# Mutating an antibody Fv against a PqqD family protein

The target, a PqqD family protein from Bacteroidales: MRIKEGFKMRTLGNEFIIVGEGLAQVNFNKMISLNHTAAYLWQEVFGKEFTNADLVKLLLDKYEVTEEVATADVDNLVKKWIEAGLVEE

The starting antibody Fv: VH: QVQLVQSGAEVKKPGASVKVSCKVSGYNFKRYIVHWVRQAPGKGLEWMGGFAPLLDTAIYAQKFQGRVTMTEDTSTDTAYMELSSLRSEDTAVYYCATHKITGFGGVSFDPWGQGTLVTVSS VL: QSVVTQPPSVSAAPGQKVTISCSGSSSKIEGMKISWYQQLPGTAPKLLIYDNSNRPSGIPDRFSGSKSGTSATLGITGLQTGDEADYYCGTWDDSINRFVFGGGTKLTVL

Backbone model:
């Protein structure tokens, strides 16, 4: 899967906001907040093809978590990204 | 809890301007977009526009392009809507309402200010 | 004109169920996130439903939202006289990059 084009991340203090831009305009319907972990994963895979396993590996490499917890968190995150229309395929 | 408190009722003459304030309290204003919605007596809700302080960007309904300005003072957490060249048809209750940026996207309004009646008469 | 339309009025007896429709003119509504607002007489609107079917905290489960085909529906069960109000649907229309409200529906509880 891959993050769709037309989405950019903005940082505001400790918050991370994904902003969808239409054909030259900000779209208020496509403003989405990310927590620190989701923002880290977004940055690592932006512009690349990736799988759930790739995201799990990134979490295991950066955080002290079990594979079971990382897999569950990634499955939930990817589901949210698909439902929000942030990713293709 | 987020609360929105608006300025008091105003009476204006045709051709004047009005500036309604909306004080946002109880949360970080940069996580919210303040929208403005008006309602003429006996009529439905009419979206006027919104201002996103994170982006320093406003989007206005086409009907109000060129007559409306929406701003926010970050030092006082106060949003403003200014409508110029007032006509009798602009007599309405003006609401501010917040759109919270969530992990799901979308635009919906919760909470709303109490409303500000603007009467335009000669 | 509005992307979404509502019947101007509906009525039902106390204790009954009523539905209020919010209809698109085409397939546009299928991809939209519909929200519903209640406006009691003399008060500001209140959010009842967001993202088609979600209730904010404090909204009783006798209020429900759904979307199917070209129509979204607000359902109200166990009608009370206090439910007599105007009801609005609304959505962001990506094709014009603007928010739109439906025309509103007056609910009368008889």
């Amino acid at each position: 899967m891959r993050i769709k084009e037309g989405f950019k991340m903005r940082t505001l203090g400790n918050e991370f906001i994904i902003v969808g831009e239409g054909l030259a305009q900000v779209n208020f319907n496509k403003m989405i907040s990310l927590n620190h972990t989701a923002a880290y994963l977004w940055q690592e895979v932006f512009g690349k093809e990736f799988t759930n396993a790739d995201l799990v590996k990134l979490l295991l490499d950066k955080y002290e978590v079990t594979e079971e917890v990382a897999t569950a968190d990634v499955d939930n995150l990817v589901k949210k990204w698909i439902e929000a229309g942030l990713v293709e395929e | 809890q987020v609360q929105l408190v608006q300025s008091g009722a105003e009476v204006k003459k045709p051709g004047a301007s009005v500036k309604v304030s909306c004080k946002v309290s109880g949360y970080n204003f940069k996580r919210y977009i303040v929208h403005w919605v008006r309602q003429a007596p006996g009529k439905g809700l009419e979206w006027m526009g919104g201002f996103a302080p994170l982006l320093d960007t406003a989007i206005y309904a086409q009907k109000f392009q060129g007559r409306v300005t929406m701003t926010e003072d970050t030092s006082t957490d106060t949003a403003y809507m200014e409508l110029s060249s007032l006509r009798s048809e602009d007599t309405a209750v003006y609401y501010c309402a917040t759109h919270k940026i969530t992990g799901f996207g979308g635009v919906s309004f919760d909470p709303w200010g109490q409303g500000t009646l603007v009467t335009v008469s000669s | 004109q509005s992307v979404v339309t509502q019947p101007p009025s509906v009525s039902a007896a106390p204790g009954q169920k009523v539905t209020i429709s919010c209809s698109g003119s085409s397939s546009k509504i299928e991809g939209m996130k519909i929200s519903w607002y209640q406006q009691l007489p003399g008060t500001a609107p209140k959010l009842l439903i967001y993202d088609n079917s979600n209730r904010p905290s404090g909204i009783p489960d006798r209020f429900s939202g759904s979307k199917s085909g070209t129509s979204a529906t607000l359902g109200i069960t166990g009608l009370q006289t206090g439910d007599e109000a105007d009801y609005y649907c609304g959505t962001w229309d990506d094709s014009i990059n603007r928010f739109v409200f439906g025309g509103g529906t007056k609910l009368t509880v008889l």

The site spans the target's strands (Arg10, Leu12, Glu15, Ile17, Val19, Ile32, Ser33), loop residues (Glu21 and Gln25 through Met31) and a helical patch (Lys80, Glu83, Ala84). Numbering is sequential along each chain. Every structure and binding outcome here is computed, and none is measured. Each round mutates the best design so far, called the working design, and is compared with it.

1. Would skipping heavy-chain p.Leu55Tyr + p.Thr57Val + p.Val107Ala mean missing a better binder? No, predicted binding declines, so the starting design stays. In CDR-H2, Tyr55 reaches target Leu12 and Ile17 but gives up Val26, which Val57 only grazes. In CDR-H3, Ala107 makes a backbone hydrogen bond to target Asn29 but loses valine's packing against Phe28 and Asn29. Heavy-chain Lys30 and Leu54 also lose contacts, so the ring may displace its neighbours, though any of the mutations could be responsible.

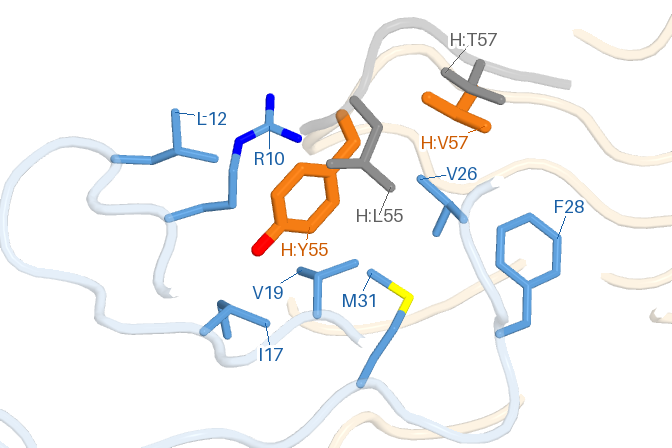
Heavy-chain p.Leu55Tyr + p.Thr57Val near target Leu12, Ile17 and Val26, with old side chains gray, new ones orange and target residues blue. Each close-up shows one of several predicted models, with close polar atoms joined by dashes; only those that persist from model to model count as bonds in the text.

2. Would heavy-chain p.Thr57Leu + p.Gly103Asp be a step backward? No, it is a predicted step forward, and the pair enters the working design. Thr57 only brushed target Phe28, whereas leucine settles against the hydrophobic Val26. In CDR-H3, Asp103 keeps glycine's backbone hydrogen bond to target Ser33 and adds packing and a salt bridge with Lys80. Both mutations suit their surroundings, and their shares of the gain cannot be separated.

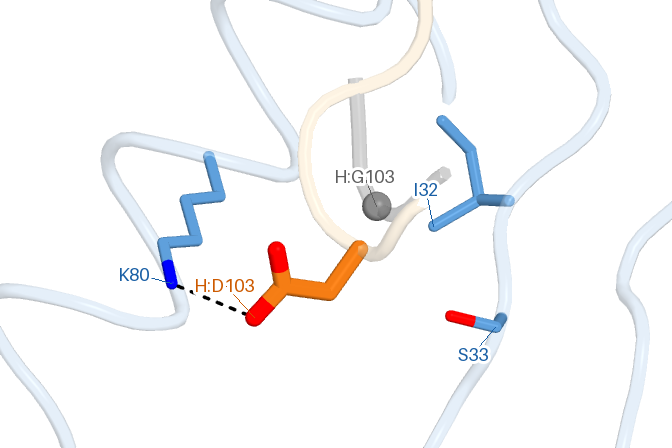
Heavy-chain p.Gly103Asp with target Ile32, Ser33 and Lys80.

3. Does heavy-chain p.Arg31Met make the association less stable? No, modelled stability is about the same, and arginine stays. This CDR-H1 residue loses a salt bridge to target Glu15 and a hydrogen bond to Ser33, but methionine still lies against Glu15 and Ile17. A long side chain seems to be enough here, with or without a charge.

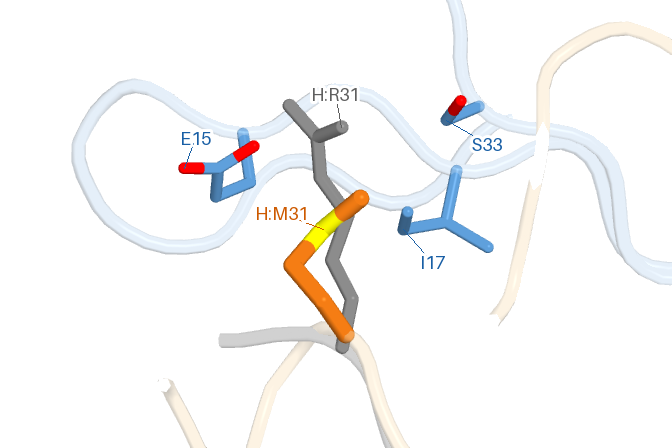
Heavy-chain p.Arg31Met with target Glu15, Ile17 and Ser33.

4. What would you expect from heavy-chain p.Leu57Glu + p.Ile101Phe + p.Gly106Ser? Expect weaker binding, so the set is discarded. Glu57 still touches target Val26, but brings a charge to a greasy contact. In CDR-H3, Phe101 keeps target Ile17 and Met31 while losing Ile32, and Ser106 loses glycine's backbone bond with Asn29. Heavy-chain Thr102 and Asp103 also lose hydrogen bonds to target Ser33, suggesting that the loop sits less snugly.

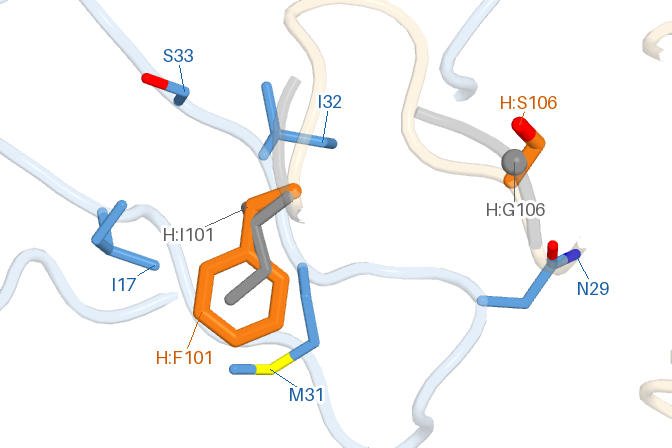
Heavy-chain p.Ile101Phe + p.Gly106Ser with target Ile17, Asn29, Met31, Ile32 and Ser33.

5. Is heavy-chain p.Thr102Ser + p.Asp103Ser + light-chain p.Ile96Leu favourable? No, it is predicted to be unfavourable and is left behind. Ser102 keeps the backbone pairing with target Ser33 but loses an additional hydrogen bond to it. Ser103, short and neutral, gives up the packing and salt bridge with target Lys80, a plausible source of the decline. Light-chain position 96 has no steady target contact either way.

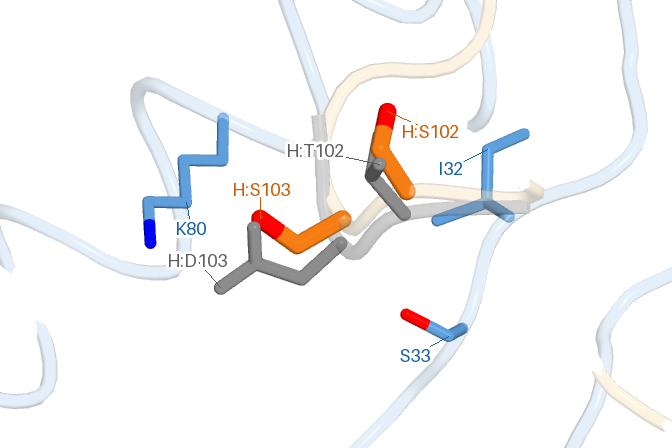
Heavy-chain p.Thr102Ser + p.Asp103Ser with target Ile32, Ser33 and Lys80.

6. Would passing over heavy-chain p.Leu55Ile cost us a better binder? No, it is predicted to bind about the same, and leucine remains. Isoleucine covers the same target residues, Arg10, Val19, Val26 and Met31, although heavy-chain Arg31 loses its hydrogen bond to target Ser33. This surface appears to accept either branching pattern in an aliphatic side chain of this size.

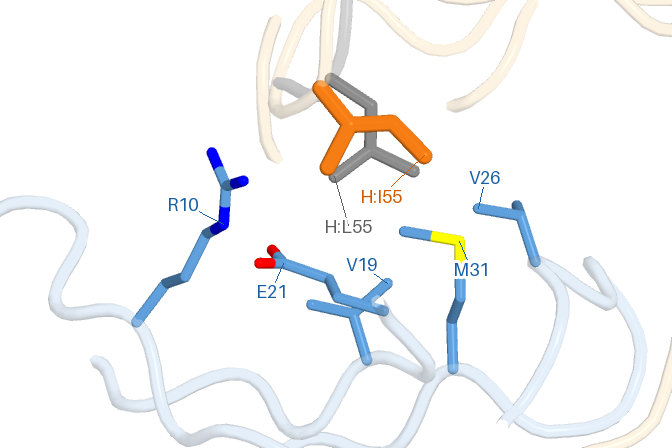
Heavy-chain p.Leu55Ile with target Arg10, Val19, Glu21, Val26 and Met31.

7. Would heavy-chain p.Gly105Asn set the binder back? No, the model shows a step forward, and Asn105 joins the working design. Glycine in this CDR-H3 position only skimmed target Asn29, Met31 and Ile32, while asparagine rests against Asn29 and Ala84. Light-chain Lys33 also gains a salt bridge with target Glu83, although heavy-chain Val107 leaves Phe28. A small polar side chain probably helps by spanning the space between the target's loop and helix.

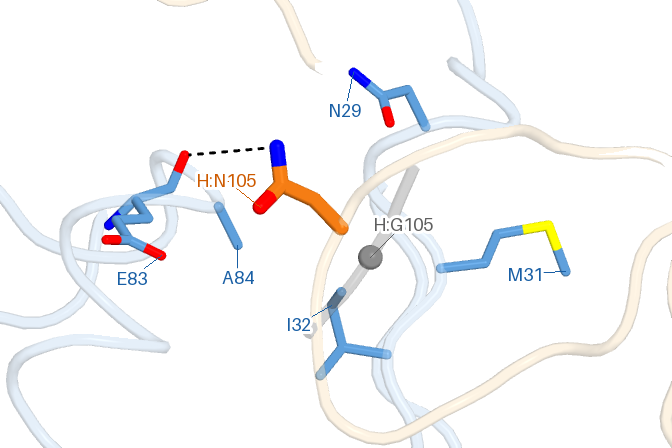
Heavy-chain p.Gly105Asn with target Asn29, Met31, Ile32, Glu83 and Ala84.

8. Does heavy-chain p.Ile101Val loosen the association? Yes, it is predicted to be far less stable, so isoleucine stays. Valine touches the same target residues, Ile17, Met31 and Ile32, while heavy-chain Leu54 slips off target Arg10 and Leu55 off Glu21. These contacts hardly explain so large a drop. Being a carbon shorter, valine may underfill a closely fitted hydrophobic patch.

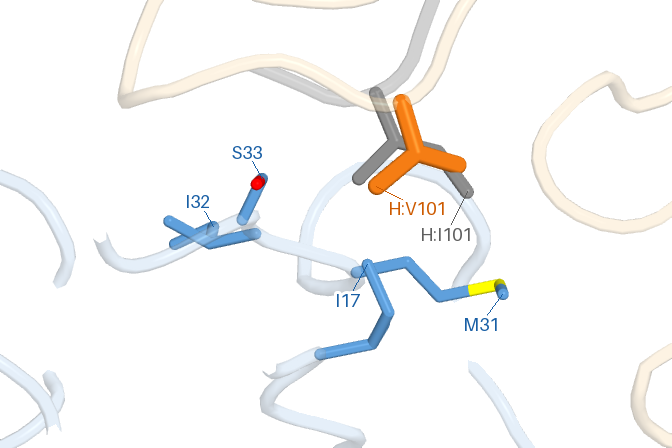
Heavy-chain p.Ile101Val with target Ile17, Met31, Ile32 and Ser33.

9. What should we expect from heavy-chain p.Gly106Glu? Expect roughly unchanged binding, and glycine is retained. Both residues make a backbone hydrogen bond to target Asn29, and the carboxylate finds no partner on the target. The position seems to work through its main chain.

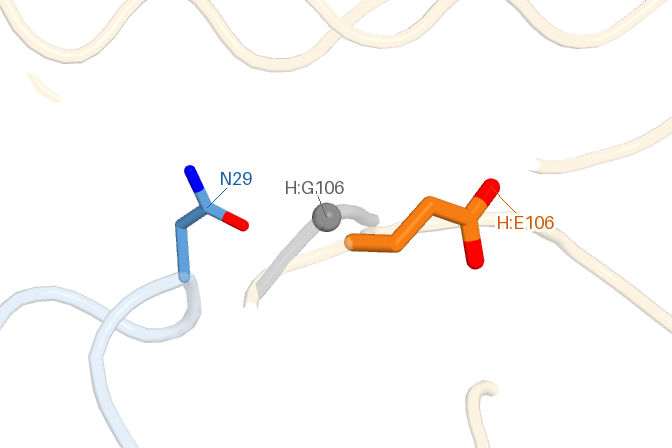
Heavy-chain p.Gly106Glu with target Asn29.

10. Is heavy-chain p.Arg31Met + p.Phe104Lys + p.Phe109Leu a favourable change? Yes, it is predicted to be, and the whole set is carried forward. Met31 trades the salt bridge with target Glu15 for packing against both Glu15 and Ile17. In CDR-H3, Phe104 had only a glancing contact with target Ile32, whereas Lys104 lies against Lys80, presumably through its hydrocarbon stem since the charges match. Position 109 has no steady target contact before or after. Met31 alone was neutral earlier, which hints at the other mutations without singling out either.

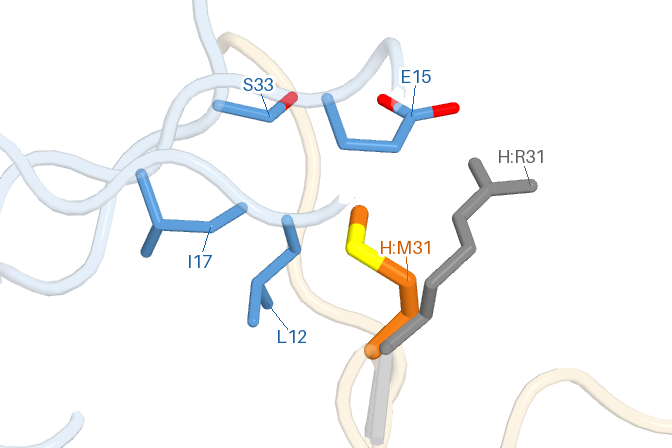
Heavy-chain p.Arg31Met with target Leu12, Glu15, Ile17 and Ser33.

11. Would leaving out heavy-chain p.Gly50Asn mean missing a better binder? No, predicted binding falls steeply, and the mutation is dropped. Gly50, in CDR-H2, lies just within reach of target Phe28, whose ring is surrounded by heavy-chain Ile33, Ala52, Ile59 and His99 and light-chain Trp92. The variant cannot be placed reliably on the target, so its contacts are unknown. A side chain here may take up room that the ring needs.

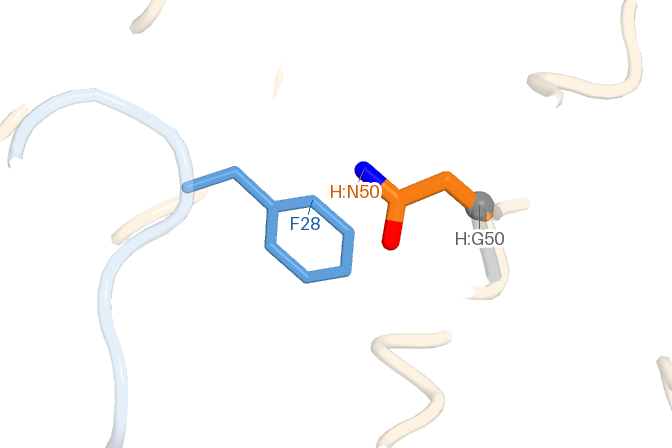
Heavy-chain p.Gly50Asn near target Phe28, with the variant laid onto the earlier design's pose.

12. Would heavy-chain p.Ile33Met + light-chain p.Asn97Gln be a step backward? Yes, a large one in the prediction, and neither is kept. Heavy-chain Ile33, in CDR-H1, presses against target Phe28. Light-chain Asn97, in CDR-L3, hydrogen-bonds to the backbone of target Val26 and touches Asn27. Both replacements are longer and might upset the fit around this loop, but no trustworthy complex emerges to show how.

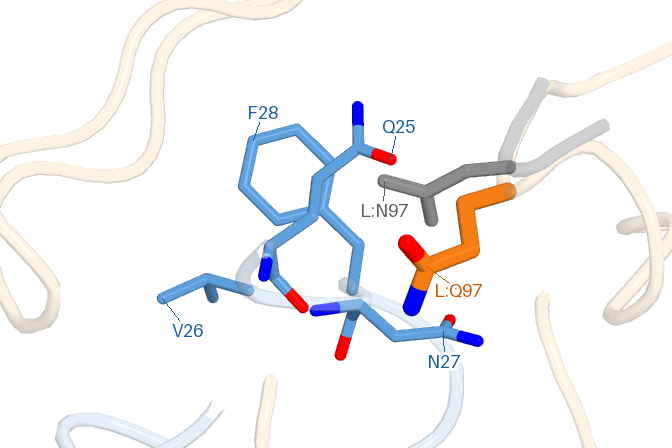
Light-chain p.Asn97Gln near target Gln25 through Phe28, with the variant laid onto the earlier design's pose.

13. Does heavy-chain p.Asp103Gly + p.Asn105Gly destabilise the complex? Yes, the modelled association is far less stable, so the working design stands. Restoring the original glycines removes Asp103's salt bridge with target Lys80, along with Asn105's packing on Asn29 and Ala84 and its hydrogen bond to the Glu83 backbone. Heavy-chain Lys104 also leaves target Lys80. Val107 regains target Phe28, but that apparently cannot make up for losing so much contact with the helix.

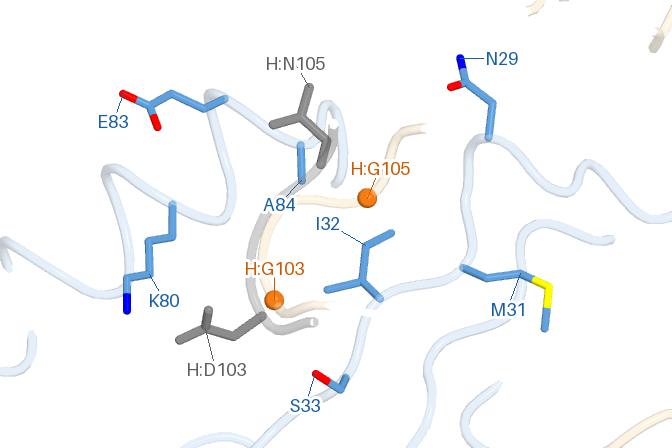
Heavy-chain p.Asp103Gly + p.Asn105Gly with target Asn29, Ser33, Lys80, Glu83 and Ala84.

14. What would you expect from heavy-chain p.Ile33Val + p.Asn105Gly + light-chain p.Asn97Gly? Expect much weaker binding, and none is adopted. Val33 still contacts target Phe28 and adds Met31. Gly105, however, lets go of target Glu83 and Ala84, and heavy-chain Asp103 and Lys104 stop packing against Lys80. Light-chain Gly97 loses asparagine's hold on target Val26 and Asn27. The likely cost is a looser grip on both helix and loop.

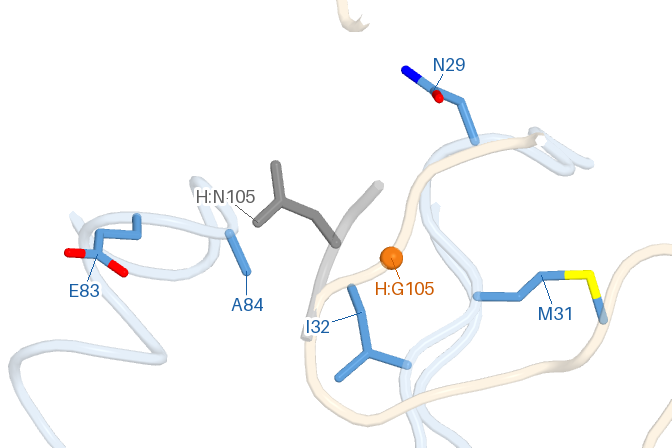
Heavy-chain p.Asn105Gly with target Asn29, Met31, Ile32, Glu83 and Ala84.

15. Is heavy-chain p.Leu54Arg + p.Leu57Pro + light-chain p.Lys33Arg good for binding? No, it is predicted to be strongly unfavourable and is set aside. In CDR-H2, Leu54 packed against target Arg10, Leu12 and Ile17 and made a backbone hydrogen bond to Arg10. Arg54 keeps only Leu12, perhaps repelled by the like charge of Arg10. Pro57 loses target Val26. In CDR-L1, Arg33 fails to reproduce lysine's salt bridge with target Glu83 despite carrying the same charge. Each loss may contribute.

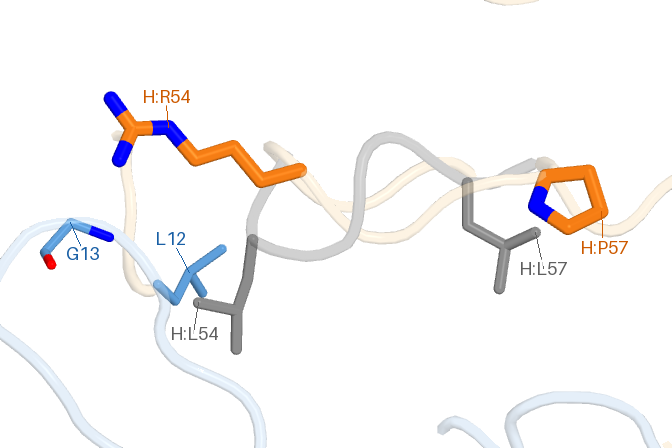
Heavy-chain p.Leu54Arg + p.Leu57Pro near target Leu12 and Gly13, with the old binder laid onto the new pose.

16. Would omitting heavy-chain p.Gly50Met + p.Thr102Ser + light-chain p.Trp92Tyr forfeit a better binder? No, computed binding is far worse, so they are dropped. Light-chain Trp92, in CDR-L3, hydrogen-bonds to target Asn27 and lies against Phe28 and Asn29, while heavy-chain Thr102 pairs with Ser33. The variant has no dependable pose, leaving the new contacts unknown. Met50 could crowd target Phe28, as suspected for asparagine, but the other mutations are not cleared.

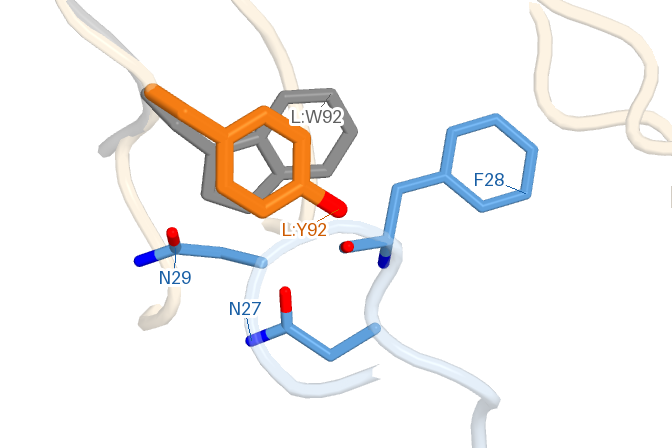
Light-chain p.Trp92Tyr near target Asn27, Phe28 and Asn29, with the variant laid onto the earlier design's pose.

17. Would heavy-chain p.Leu55Gln + p.Ile101Gln be a step backward? Yes, predicted binding worsens sharply, and the working design is unchanged. Leu55 covers target Val19, Val26 and Met31, and Ile101 covers Ile17, Met31 and Ile32. The model finds no convincing placement for the variant. Polar amides would probably pay to shed water against these hydrophobic residues and get few hydrogen bonds in return.

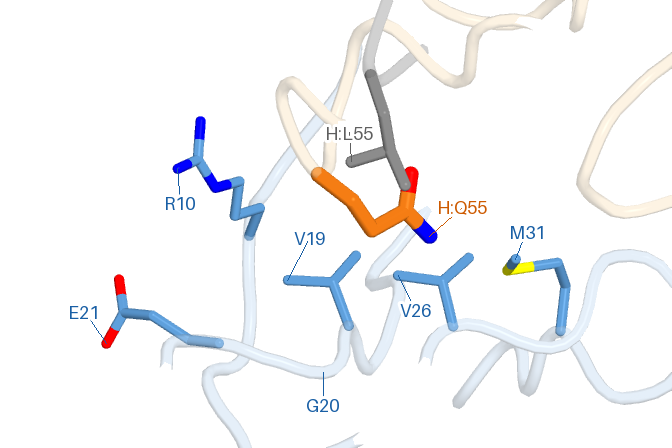
Heavy-chain p.Leu55Gln with target Arg10, Val19, Glu21, Val26 and Met31.

The best design overall comes from round 10 and carries heavy-chain p.Arg31Met + p.Thr57Leu + p.Gly103Asp + p.Phe104Lys + p.Gly105Asn + p.Phe109Leu. It is predicted to bind far better than the starting Fv, with a confidently modelled interface.

The final design: VH: QVQLVQSGAEVKKPGASVKVSCKVSGYNFKMYIVHWVRQAPGKGLEWMGGFAPLLDLAIYAQKFQGRVTMTEDTSTDTAYMELSSLRSEDTAVYYCATHKITDKNGVSLDPWGQGTLVTVSS VL: QSVVTQPPSVSAAPGQKVTISCSGSSSKIEGMKISWYQQLPGTAPKLLIYDNSNRPSGIPDRFSGSKSGTSATLGITGLQTGDEADYYCGTWDDSINRFVFGGGTKLTVL

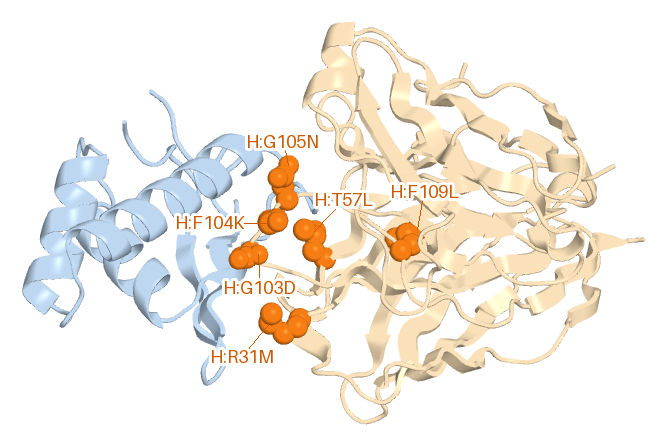
The whole final complex, with the target pale blue, the binder pale orange and side chains that differ from the start as orange spheres.

So what does this target want? The predictions favor aliphatic side chains over its hydrophobic strand and loop residues: isoleucine at heavy-chain 101, leucine or isoleucine at 55, and leucine at 54 and 57. Around target Phe28, they favor keeping heavy-chain Gly50 and Ile33 and light-chain Trp92, with light-chain Asp94 and Asn97 hydrogen-bonding to the same loop.

Toward the helix, the predictions favor polar partners: heavy-chain Asp103 for target Lys80, heavy-chain Asn105 for Ala84 and the Glu83 backbone, and light-chain Lys33 for the Glu83 side chain. CDR-H3 should also keep its backbone bonds to target Ser33 and Asn29. There is some freedom at heavy-chain 31, which takes arginine or methionine, and at 106, which takes glycine or glutamate.

The clearest things to avoid, each tested alone, are shortening heavy-chain Ile101 to valine and putting asparagine in place of Gly50. Designs with aromatic or polar residues at heavy-chain 55 or 101, or with glycine restored at 105, also fare worse in the predictions, though always alongside other mutations.